The site on the large ribosomal subunit protein eL33 of Ignisphaera aggregans poses an awkward chemical problem. Long, flexible, positively charged side chains lie among tyrosines and hydrophobic strand residues, so a binder has to cover the nonpolar surface while compensating the polar groups for the water they lose.

Target sequence: MSYVSSSTRGIIIGYRKSRARQYCNQVLVKLFTDPKNVARFIGANVVVKDFYNNIYRGRVVRVHSYRNCVVIARFKPNIPGQAIGLYVDLFKT

Starting antibody Fv: VH: QVQLVQSGAEVKKPGSSVKVSCKASGYTFRDYDMHWVRQAPGQGLEWMGVIDPLYNLTDYNQRFKGRVTITADESTSTAYMELSSLRSEDTAVYYCAREDDDYYALDYWGQGTLVTVSS VL: DIVMTQTPLSLSVTPGQPASISCRSSRSLQDSDGNTYLHWYLQKPGQSPQLLIYKVSNRFIGVPDRFSGSGSGTDFTLKISRVEAEDVGVYYCSQSFLQPFTFGQGTKLEIK

Predicted starting complex, target first:
Amino acid sequence: MSYVSSSTRGIIIGYRKSRARQYCNQVLVKLFTDPKNVARFIGANVVVKDFYNNIYRGRVVRVHSYRNCVVIARFKPNIPGQAIGLYVDLFKT
Amino acid sequence: QVQLVQSGAEVKKPGSSVKVSCKASGYTFRDYDMHWVRQAPGQGLEWMGVIDPLYNLTDYNQRFKGRVTITADESTSTAYMELSSLRSEDTAVYYCAREDDDYYALDYWGQGTLVTVSS
Amino acid sequence: DIVMTQTPLSLSVTPGQPASISCRSSRSLQDSDGNTYLHWYLQKPGQSPQLLIYKVSNRFIGVPDRFSGSGSGTDFTLKISRVEAEDVGVYYCSQSFLQPFTFGQGTKLEIK
């Protein structure tokens, strides 16, 4: 059992807009948290499981919108388009 | 190529509102966040807020206590900033500036709009 | 709010001589992936600000190679190897790590 200092759920709302292919591994995630808490999740782990039980792991890079609780998360490997609209778990240890 | 053209200078009375426009060209408007930054005479730069026109997301500097509203019209590639309940200390040049998500910096700026608030 | 502190606030330089401007942030501007959200802008007299350096050390397109940026953590430096007349203006460091985005006070560069 590891201690988790902050955790929340979220939903992937779309790919990060970018001119370069390296940003197709980055997505916008709306967090289900209070706006004042959203900055706590910078650097947090992001985990999503698709319908086929594939697990994708990413990390919060930065806050995109504080009022709307939207962050940018980078995944490795790139996350497929079918992950748009999936719920994710976010946690920081 | 990338160009941000702002509306002209304005003279306003205290307590009124001003709405500054910023028309973008030379790029796909919805793909880049638009920021607003102001500069009082002889002073530095103060960030006011941002809009993501693709997802219609806004954030504001809380120093303005809800007096700022930023909007965008995709059909005209134009962003707007409205500042209400104007005070004399709101006299400044107001800039729009585009953020590139590769740079995370404000790469292209409008020419600025002088707003003068006087009694 | 992240405070950005520039030194010096004013600088007079003989053409051809180097110039150096320091910027200190009140906290680290680096994310967990190693990106550092520190940028430099130049505002020439009567003009809008223009981007010079993004993410500490990357020159924006069209910026001469006599401009260079360095630093890490909370301490950053902009250097001009040989100052030219066209470099006159006010230099600002800025952070885009956390909102509100903030700027240093500015450093006015003049030719002497």

All structures and binding effects here are computational predictions, with no experimental measurements behind them. H: and L: mark the binder's heavy and light chains, and unprefixed residues belong to the target. Numbering is sequential along each chain rather than by an antibody scheme. The parent sequence is always the best design so far.

## Variant 1: H:L57G and L:S32V

The H:L57G, L:S32V variant is predicted to bind far less avidly than the parent sequence. H:L57 in CDR-H2 rests against S65, N68 and V70, whereas L:S32 in CDR-L1 only grazes G43, R59 and V60. The variant has no reliable binding pose. Glycine removes the leucine's packing and loosens the backbone, a plausible cause, although the two substitutions are not separated.

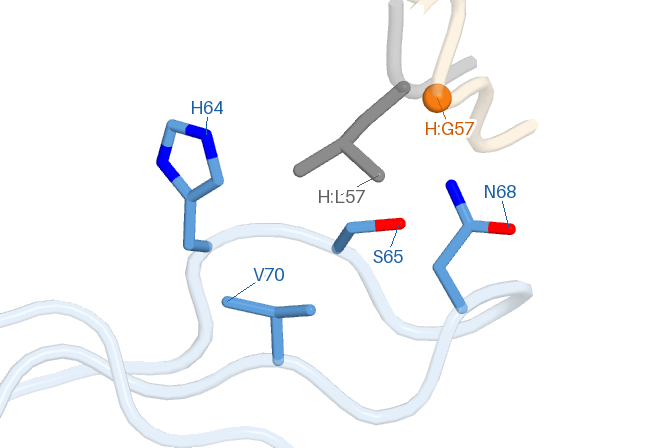
H:L57G, with the old side chain in gray, the new residue in orange, and target residues H64, S65, N68 and V70 in blue. Throughout, dashed lines are the polar contacts of just the one model drawn; the discussion ignores those that don't recur across predictions.

## Variant 2: H:Y55D

With H:Y55D present, the binder's hold is predicted to loosen sharply. This CDR-H2 tyrosine lies against L28 and hydrogen bonds to the Y15 backbone, and with aspartate the complex cannot be placed with confidence. Aspartate is probably too short and polar for this hydrophobic patch, however basic the surrounding site.

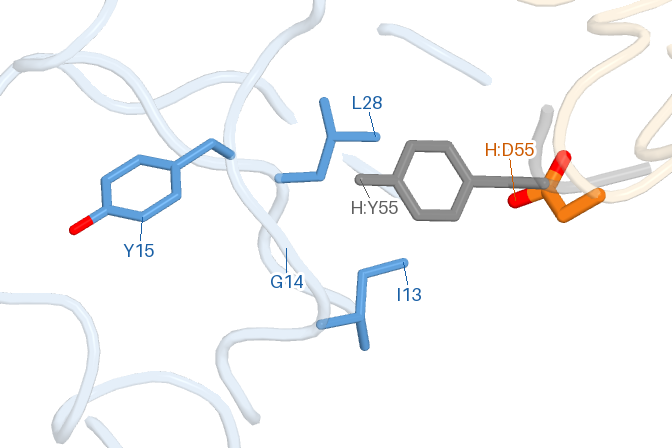
H:Y55D laid onto the parent's pose, beside I13, G14, Y15 and L28.

## Variant 3: H:R30F, H:Y32R, H:D52Y and H:L57R

Due to H:R30F, H:Y32R, H:D52Y and H:L57R, the modelled interaction is badly undermined. In the parent, H:D52 forms a salt bridge with K17 and a hydrogen bond to H64, H:Y32 leans on R19, and H:R30 brushes K17. No convincing pose remains. Removing an acid while adding arginines, one in place of the leucine against V70, probably suits this positive surface poorly.

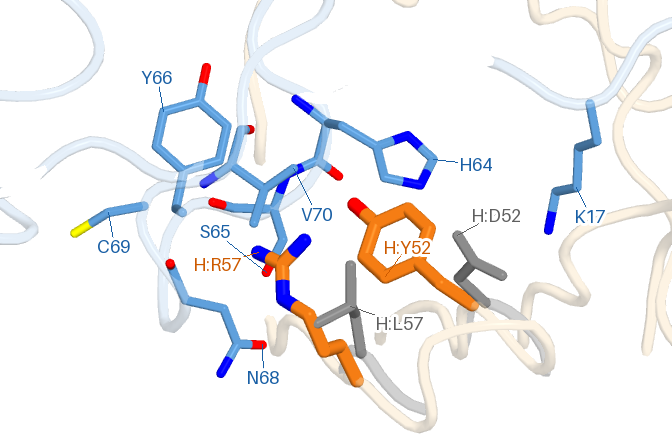
H:L57R and H:D52Y overlaid on the parent's pose, near K17, H64, S65, N68 and V70.

## Variant 4: H:L54E and H:D101T

The H:L54E, H:D101T variant is computed to bind more tightly than the parent sequence, and both substitutions are carried forward. H:E54 lies against K17 as the leucine did, now offering a complementary charge. In CDR-H3, H:T101 gives up the aspartate's salt bridge, backbone hydrogen bond and packing with R16, and only skims that loop.

Elsewhere, L:Y37 stops packing against R62, and H:R98 approaches the similarly charged R19. The acid beside K17 may help, but the contacts do not readily explain the gain.

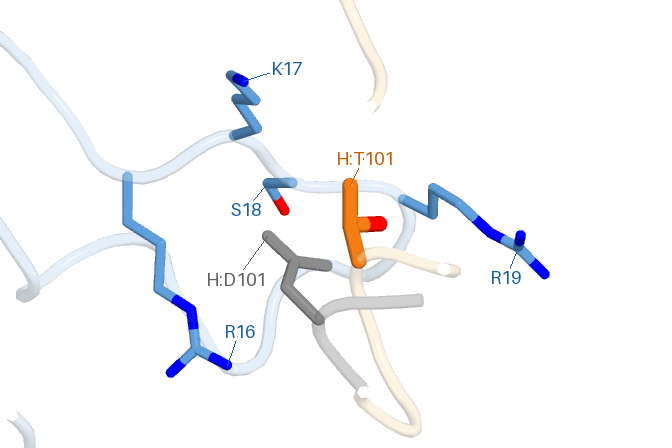
H:D101T beside R16, K17, S18 and R19.

## Variant 5: L:Q99E

The L:Q99E variant is expected to bind about as well as the parent sequence, which is retained. Both side chains at this CDR-L3 position sit against Y66, suggesting that a negative charge adds little there. H:T58 gains a backbone hydrogen bond to S65, while H:D59 loses its hydrogen bond to S65 and H:D102 its salt bridge with R19.

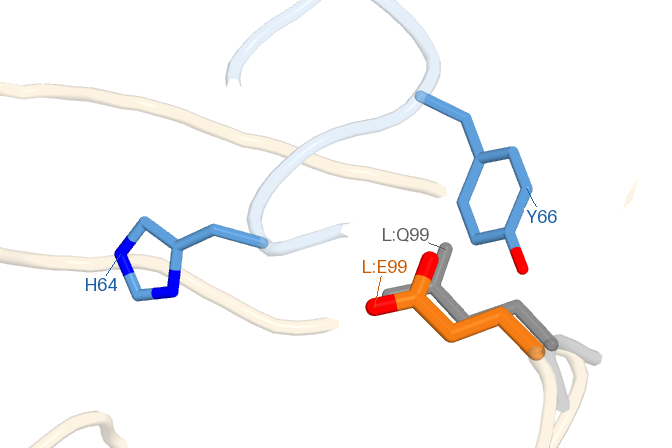
L:Q99E beside H64 and Y66.

## Variant 6: H:L57A, H:T101Y, H:Y104F and L:Y37K

When H:L57A, H:T101Y, H:Y104F and L:Y37K are present, the hold is expected to loosen greatly. Alanine shortens the side chain covering V70, and phenylalanine lacks the hydroxyl of H:Y104, a hydrogen-bond partner of R16. Lysine brings positive charge near R62, and H:Y101 adds bulk where contact was light. Without a dependable pose, any of these could be responsible.

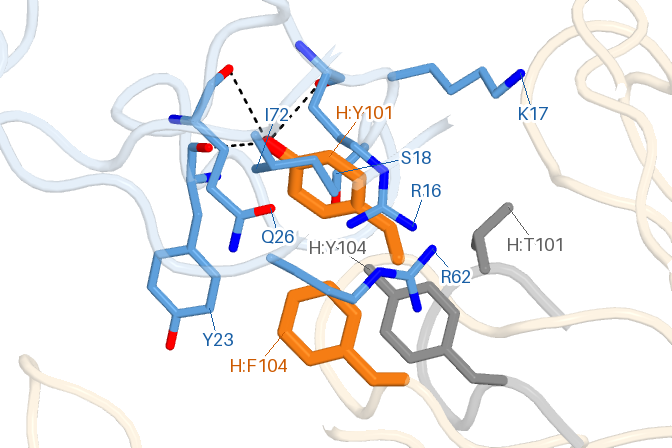
H:T101Y and H:Y104F among R16, K17, Y23, R62 and I72.

## Variant 7: H:D33F, H:D52F, H:L57V and H:T58N

Together, H:D33F, H:D52F, H:L57V and H:T58N severely undermine the predicted interaction. In this parent, H:D52 hydrogen bonds to H64, which H:D33 lightly touches, and H:T58 bonds to R67 and, through its backbone, N68. The variant's placement is uncertain. Exchanging small acids for aromatic rings may crowd this polar region, and the changes at H:57 and H:58 may disturb the neighbouring fit.

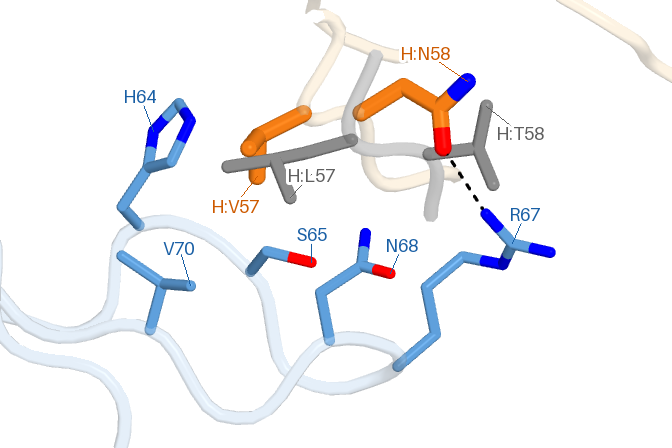
H:L57V and H:T58N near H64, S65, R67, N68 and V70.

## Variant 8: H:D31N, H:Y32G, H:D33G and H:D59G

The variant carrying H:D31N, H:Y32G, H:D33G and H:D59G is predicted to bind much less tightly than the parent sequence. The replaced CDR-H1 residues make only glancing contacts, but H:D59 hydrogen bonds to S65 and the backbone of Y66 and R67. Losing that anchor, along with the flexibility that glycines add, could explain why no clear pose emerges.

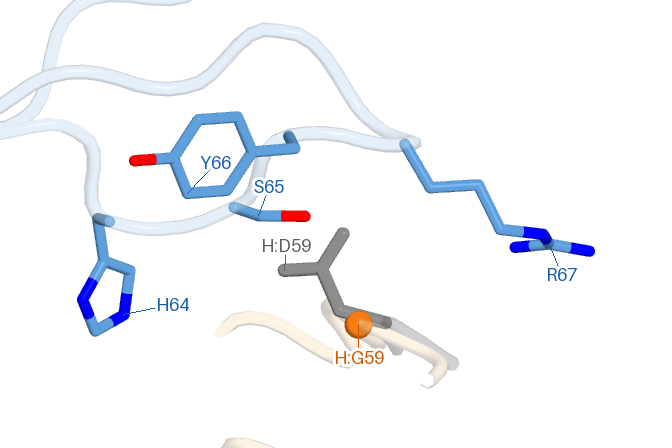
H:D59G superimposed on the parent's pose, beside H64, S65, Y66 and R67.

## Variant 9: L:Q99H

The L:Q99H variant is predicted to bind more avidly than the parent sequence, and it becomes the new parent. Histidine keeps the contact with Y66, and its flat ring may fit the tyrosine better than glutamine or glutamate does.

The benefit could also be indirect. H:D33 gains a salt bridge with R16, H:Y55 meets G14, and the H:T58 backbone bonds to S65. In exchange, S65 loses its packing with H:L57 and its hydrogen bond with H:D59, and H:D102 no longer pairs with R19.

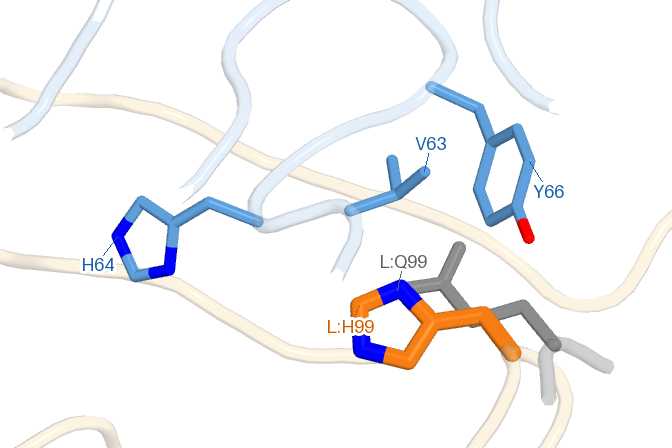
L:Q99H beside V63, H64 and Y66.

## Variant 10: H:Y32S, H:N56D, H:D102E and L:L98T

Provided H:Y32S, H:N56D, H:D102E and L:L98T are present, the hold is predicted to tighten, and all four are carried forward. The longer H:E102 keeps the hydrogen bond to S18 and loses the one to the A20 backbone. It also lies against Y23, hydrogen bonds to it, and bonds to R16 through its own backbone. L:T98 hydrogen bonds to Y66, which leucine hardly reached. H:S32 gives up packing against R19, and H:56 has no lasting target contact before or after.

H:D52 and H:E54 both gain salt bridges with K17, while H:D33 loses its bridge with R16. H:Y55 shifts from G14 and the Y15 backbone to I13. Better polar pairing plausibly explains the gain, but no single substitution can take the credit.

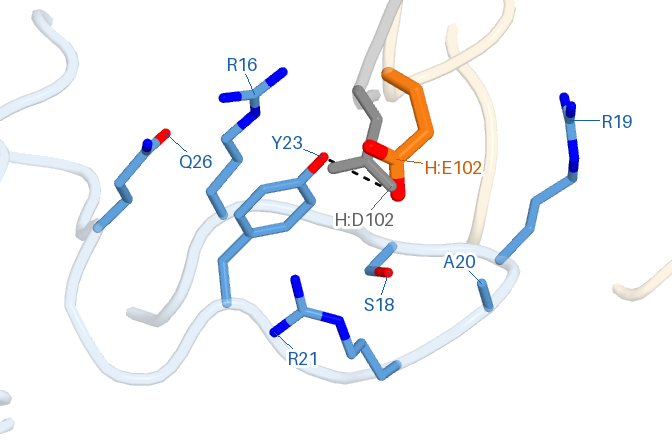
H:D102E among R16, S18, R19, A20 and Y23.

## Variant 11: H:E99Q and L:D33K

Due to H:E99Q and L:D33K, the computed interaction is greatly weakened. L:D33 forms a salt bridge with R74, so lysine would turn attraction into repulsion, and the variant has no trustworthy pose. H:E99 lacks a persistent target contact in this parent, though removing its charge may also matter.

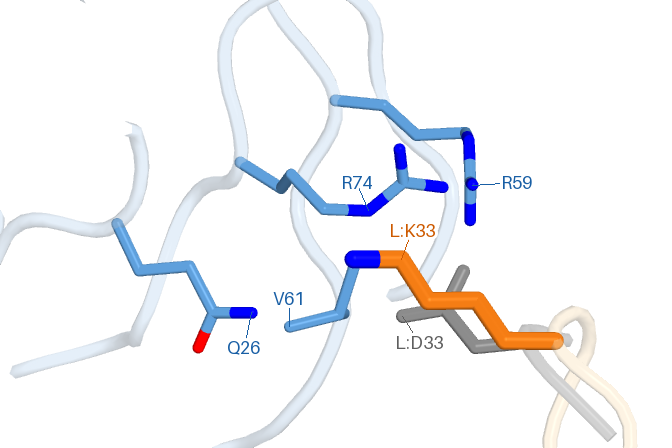
L:D33K laid onto the parent's pose, near Q26, R59, V61 and R74.

## Variant 12: H:R30H, H:D52N, H:Y104F and H:D107F

The H:R30H, H:D52N, H:Y104F, H:D107F variant is modelled as binding far less tightly than the parent sequence. Asparagine cannot keep the H:D52 salt bridge with K17, and phenylalanine removes the H:Y104 hydroxyl near R16. These seem the likelier causes, since H:R30 only grazes K17 and H:D107 has no stable target contact, but the new pose is too uncertain to tell.

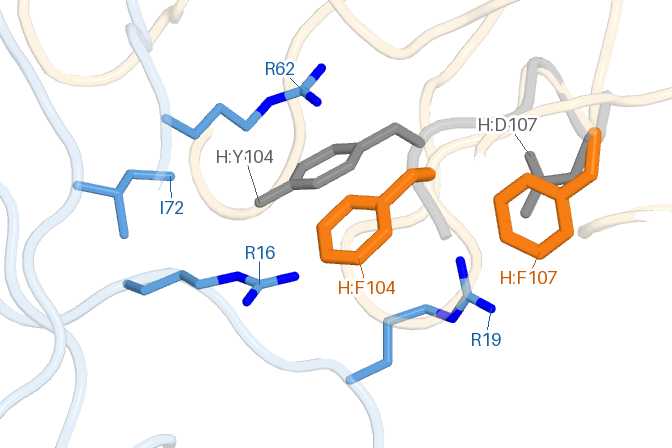
H:Y104F and H:D107F overlaid on the parent's pose, with R16, R19, R62 and I72.

## Variant 13: L:T98M

The L:T98M variant is expected to bind less avidly than the parent sequence. Methionine reaches I42 but gives up the hydrogen bond to Y66. R16 loses its hydrogen bonds with H:Y104 and the H:T101 backbone while regaining its salt bridge with H:D33, and H:Y55 moves from I13 back to G14 and Y15. This single substitution suggests that threonine's small, polar side chain is worth more here than extra hydrophobic contact.

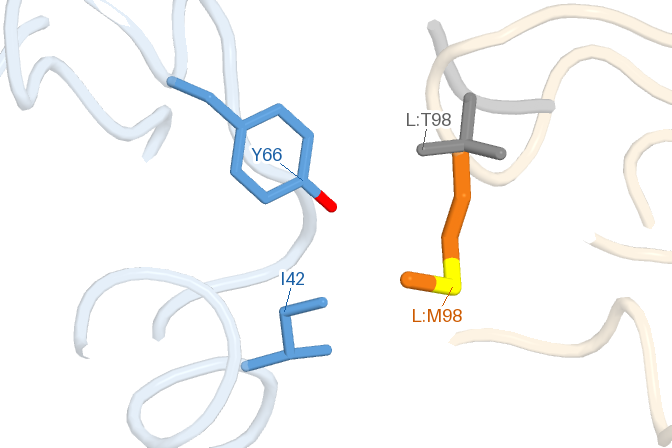
L:T98M beside I42 and Y66.

## Variant 14: H:D59Y and H:R98Y

With H:D59Y and H:R98Y in place, the hold is expected to loosen drastically. Replacing H:R98 removes a positive charge near R19, which looks helpful on paper. However, tyrosine at H:59 probably cannot reproduce the compact aspartate's grip on the Y66 and R67 backbone. No reliable complex results, and the effect of H:R98Y alone remains unknown.

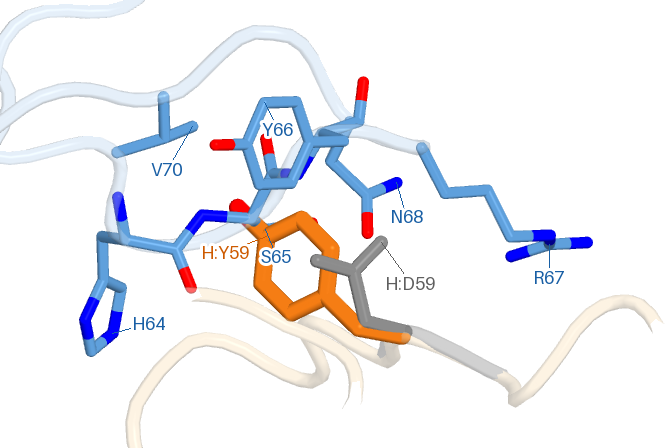
H:D59Y superimposed on the parent's pose, near S65, Y66, R67 and N68.

## Variant 15: H:D52N and H:L57I

Owing to H:D52N and H:L57I, the predicted interaction is strongly undermined. Both look conservative, yet the binding geometry becomes uncertain. Asparagine keeps the aspartate's size but loses the charge that pairs with K17. Isoleucine branches closer to the backbone than leucine and may fit N68 and V70 less well. Either or both could be at fault.

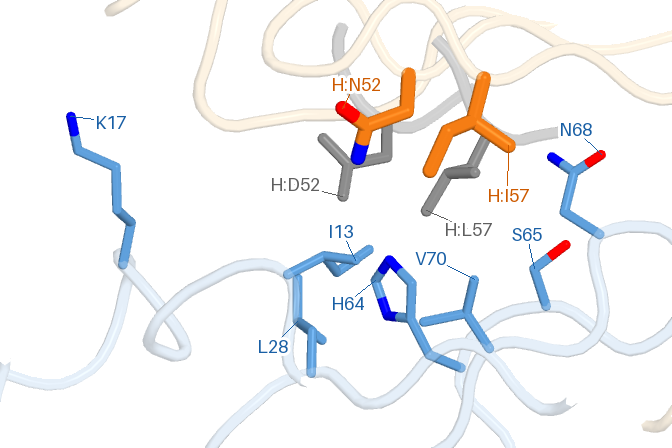
H:L57I and H:D52N among K17, L28, H64, N68 and V70.

## Variant 16: H:D33F, H:D52N, H:E54K and H:L57A

The variant with H:D33F, H:D52N, H:E54K and H:L57A is computed to bind much less tightly than the parent sequence. H:D33, H:D52 and H:E54 all form salt bridges with K17 in the parent. Dismantling that cluster and putting a lysine in it, while trimming the leucine against V70, plausibly accounts for the lack of a well-defined pose.

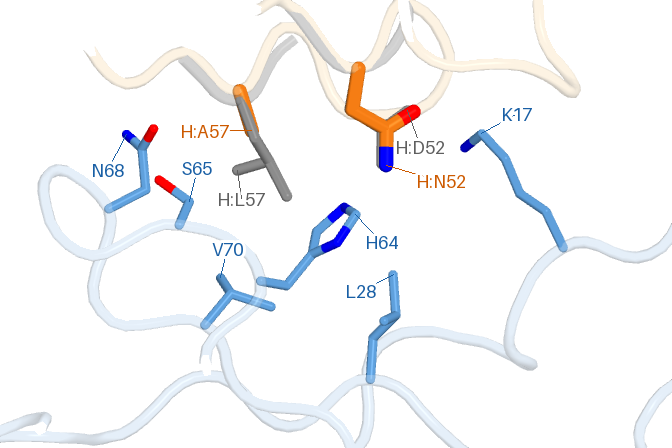
H:L57A and H:D52N laid onto the parent's pose, near K17, H64, N68 and V70.

## Variant 17: H:D33W and H:Y55Q

The H:D33W, H:Y55Q variant is predicted to bind far less avidly than the parent sequence. Tryptophan replaces a salt-bridge partner of K17 with a bulky ring, and glutamine removes the aromatic surface against I13 and L28. The binder cannot be positioned reliably, perhaps because charge pairing and hydrophobic packing both suffer.

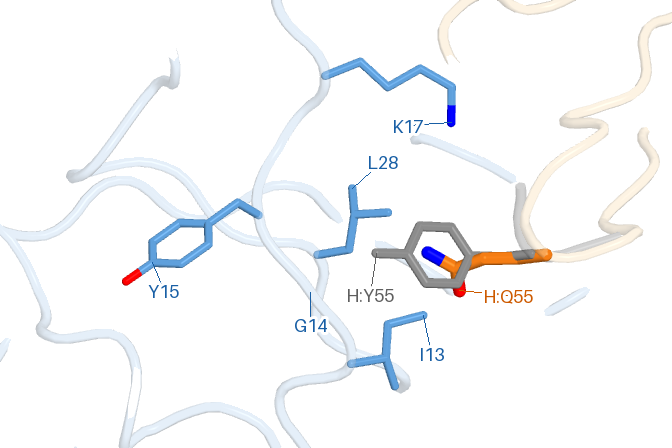
H:Y55Q overlaid on the parent's pose, beside I13, G14, Y15, K17 and L28.

## The final design and what the target wants

Variant 10 is the best overall and is predicted to bind far better than the starting design. It carries H:Y32S, H:L54E, H:N56D, H:D101T, H:D102E, L:L98T and L:Q99H.

Final sequence: VH: QVQLVQSGAEVKKPGSSVKVSCKASGYTFRDSDMHWVRQAPGQGLEWMGVIDPEYDLTDYNQRFKGRVTITADESTSTAYMELSSLRSEDTAVYYCAREDTEYYALDYWGQGTLVTVSS VL: DIVMTQTPLSLSVTPGQPASISCRSSRSLQDSDGNTYLHWYLQKPGQSPQLLIYKVSNRFIGVPDRFSGSGSGTDFTLKISRVEAEDVGVYYCSQSFTHPFTFGQGTKLEIK

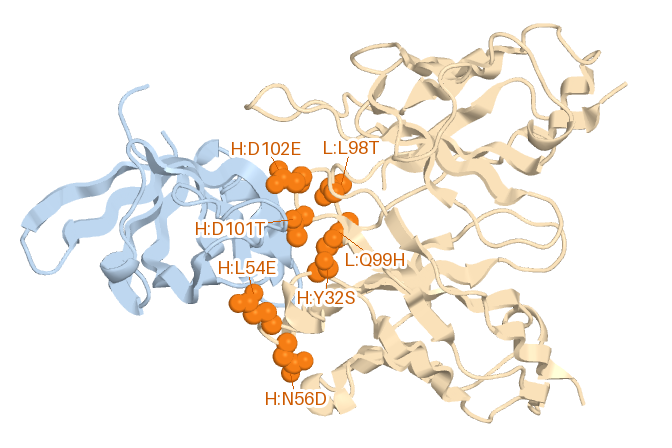
The final complex, with the target in pale blue, the binder in pale orange and the side chains that differ from the start as orange spheres.

The predictions favor acids placed against particular basic residues: H:D33, H:D52 and H:E54 around K17, H:D100 at R19, and L:D33 at R74. CDR-H2 also supplies much of the shape fit, with aromatic H:Y55 on I13 and L28, H:L57 on N68 and V70, and compact, polar H:T58 and H:D59 bonding along S65 to N68. Framework residue H:Y60 lies against R67.

In CDR-H3, the favored design has glutamate at H:102 reaching S18 and Y23, and tyrosine at H:104 against R16 and R62. In CDR-L3, the backbone of L:S96 and L:F97 holds R62, while threonine at L:98 and histidine at L:99 engage Y66.

The predictions argue against adding positive charge near the basic residues, neutralizing or bulking up the acids around K17, and replacing H:L57 or H:D59, though these warnings rest on combined substitutions. Single substitutions give the clearest preferences: histidine over glutamine or glutamate at L:99, threonine over methionine at L:98, and tyrosine over aspartate at H:55. Even on this basic target, the predictions favor keeping the hydrophobic patch covered over adding an acid there.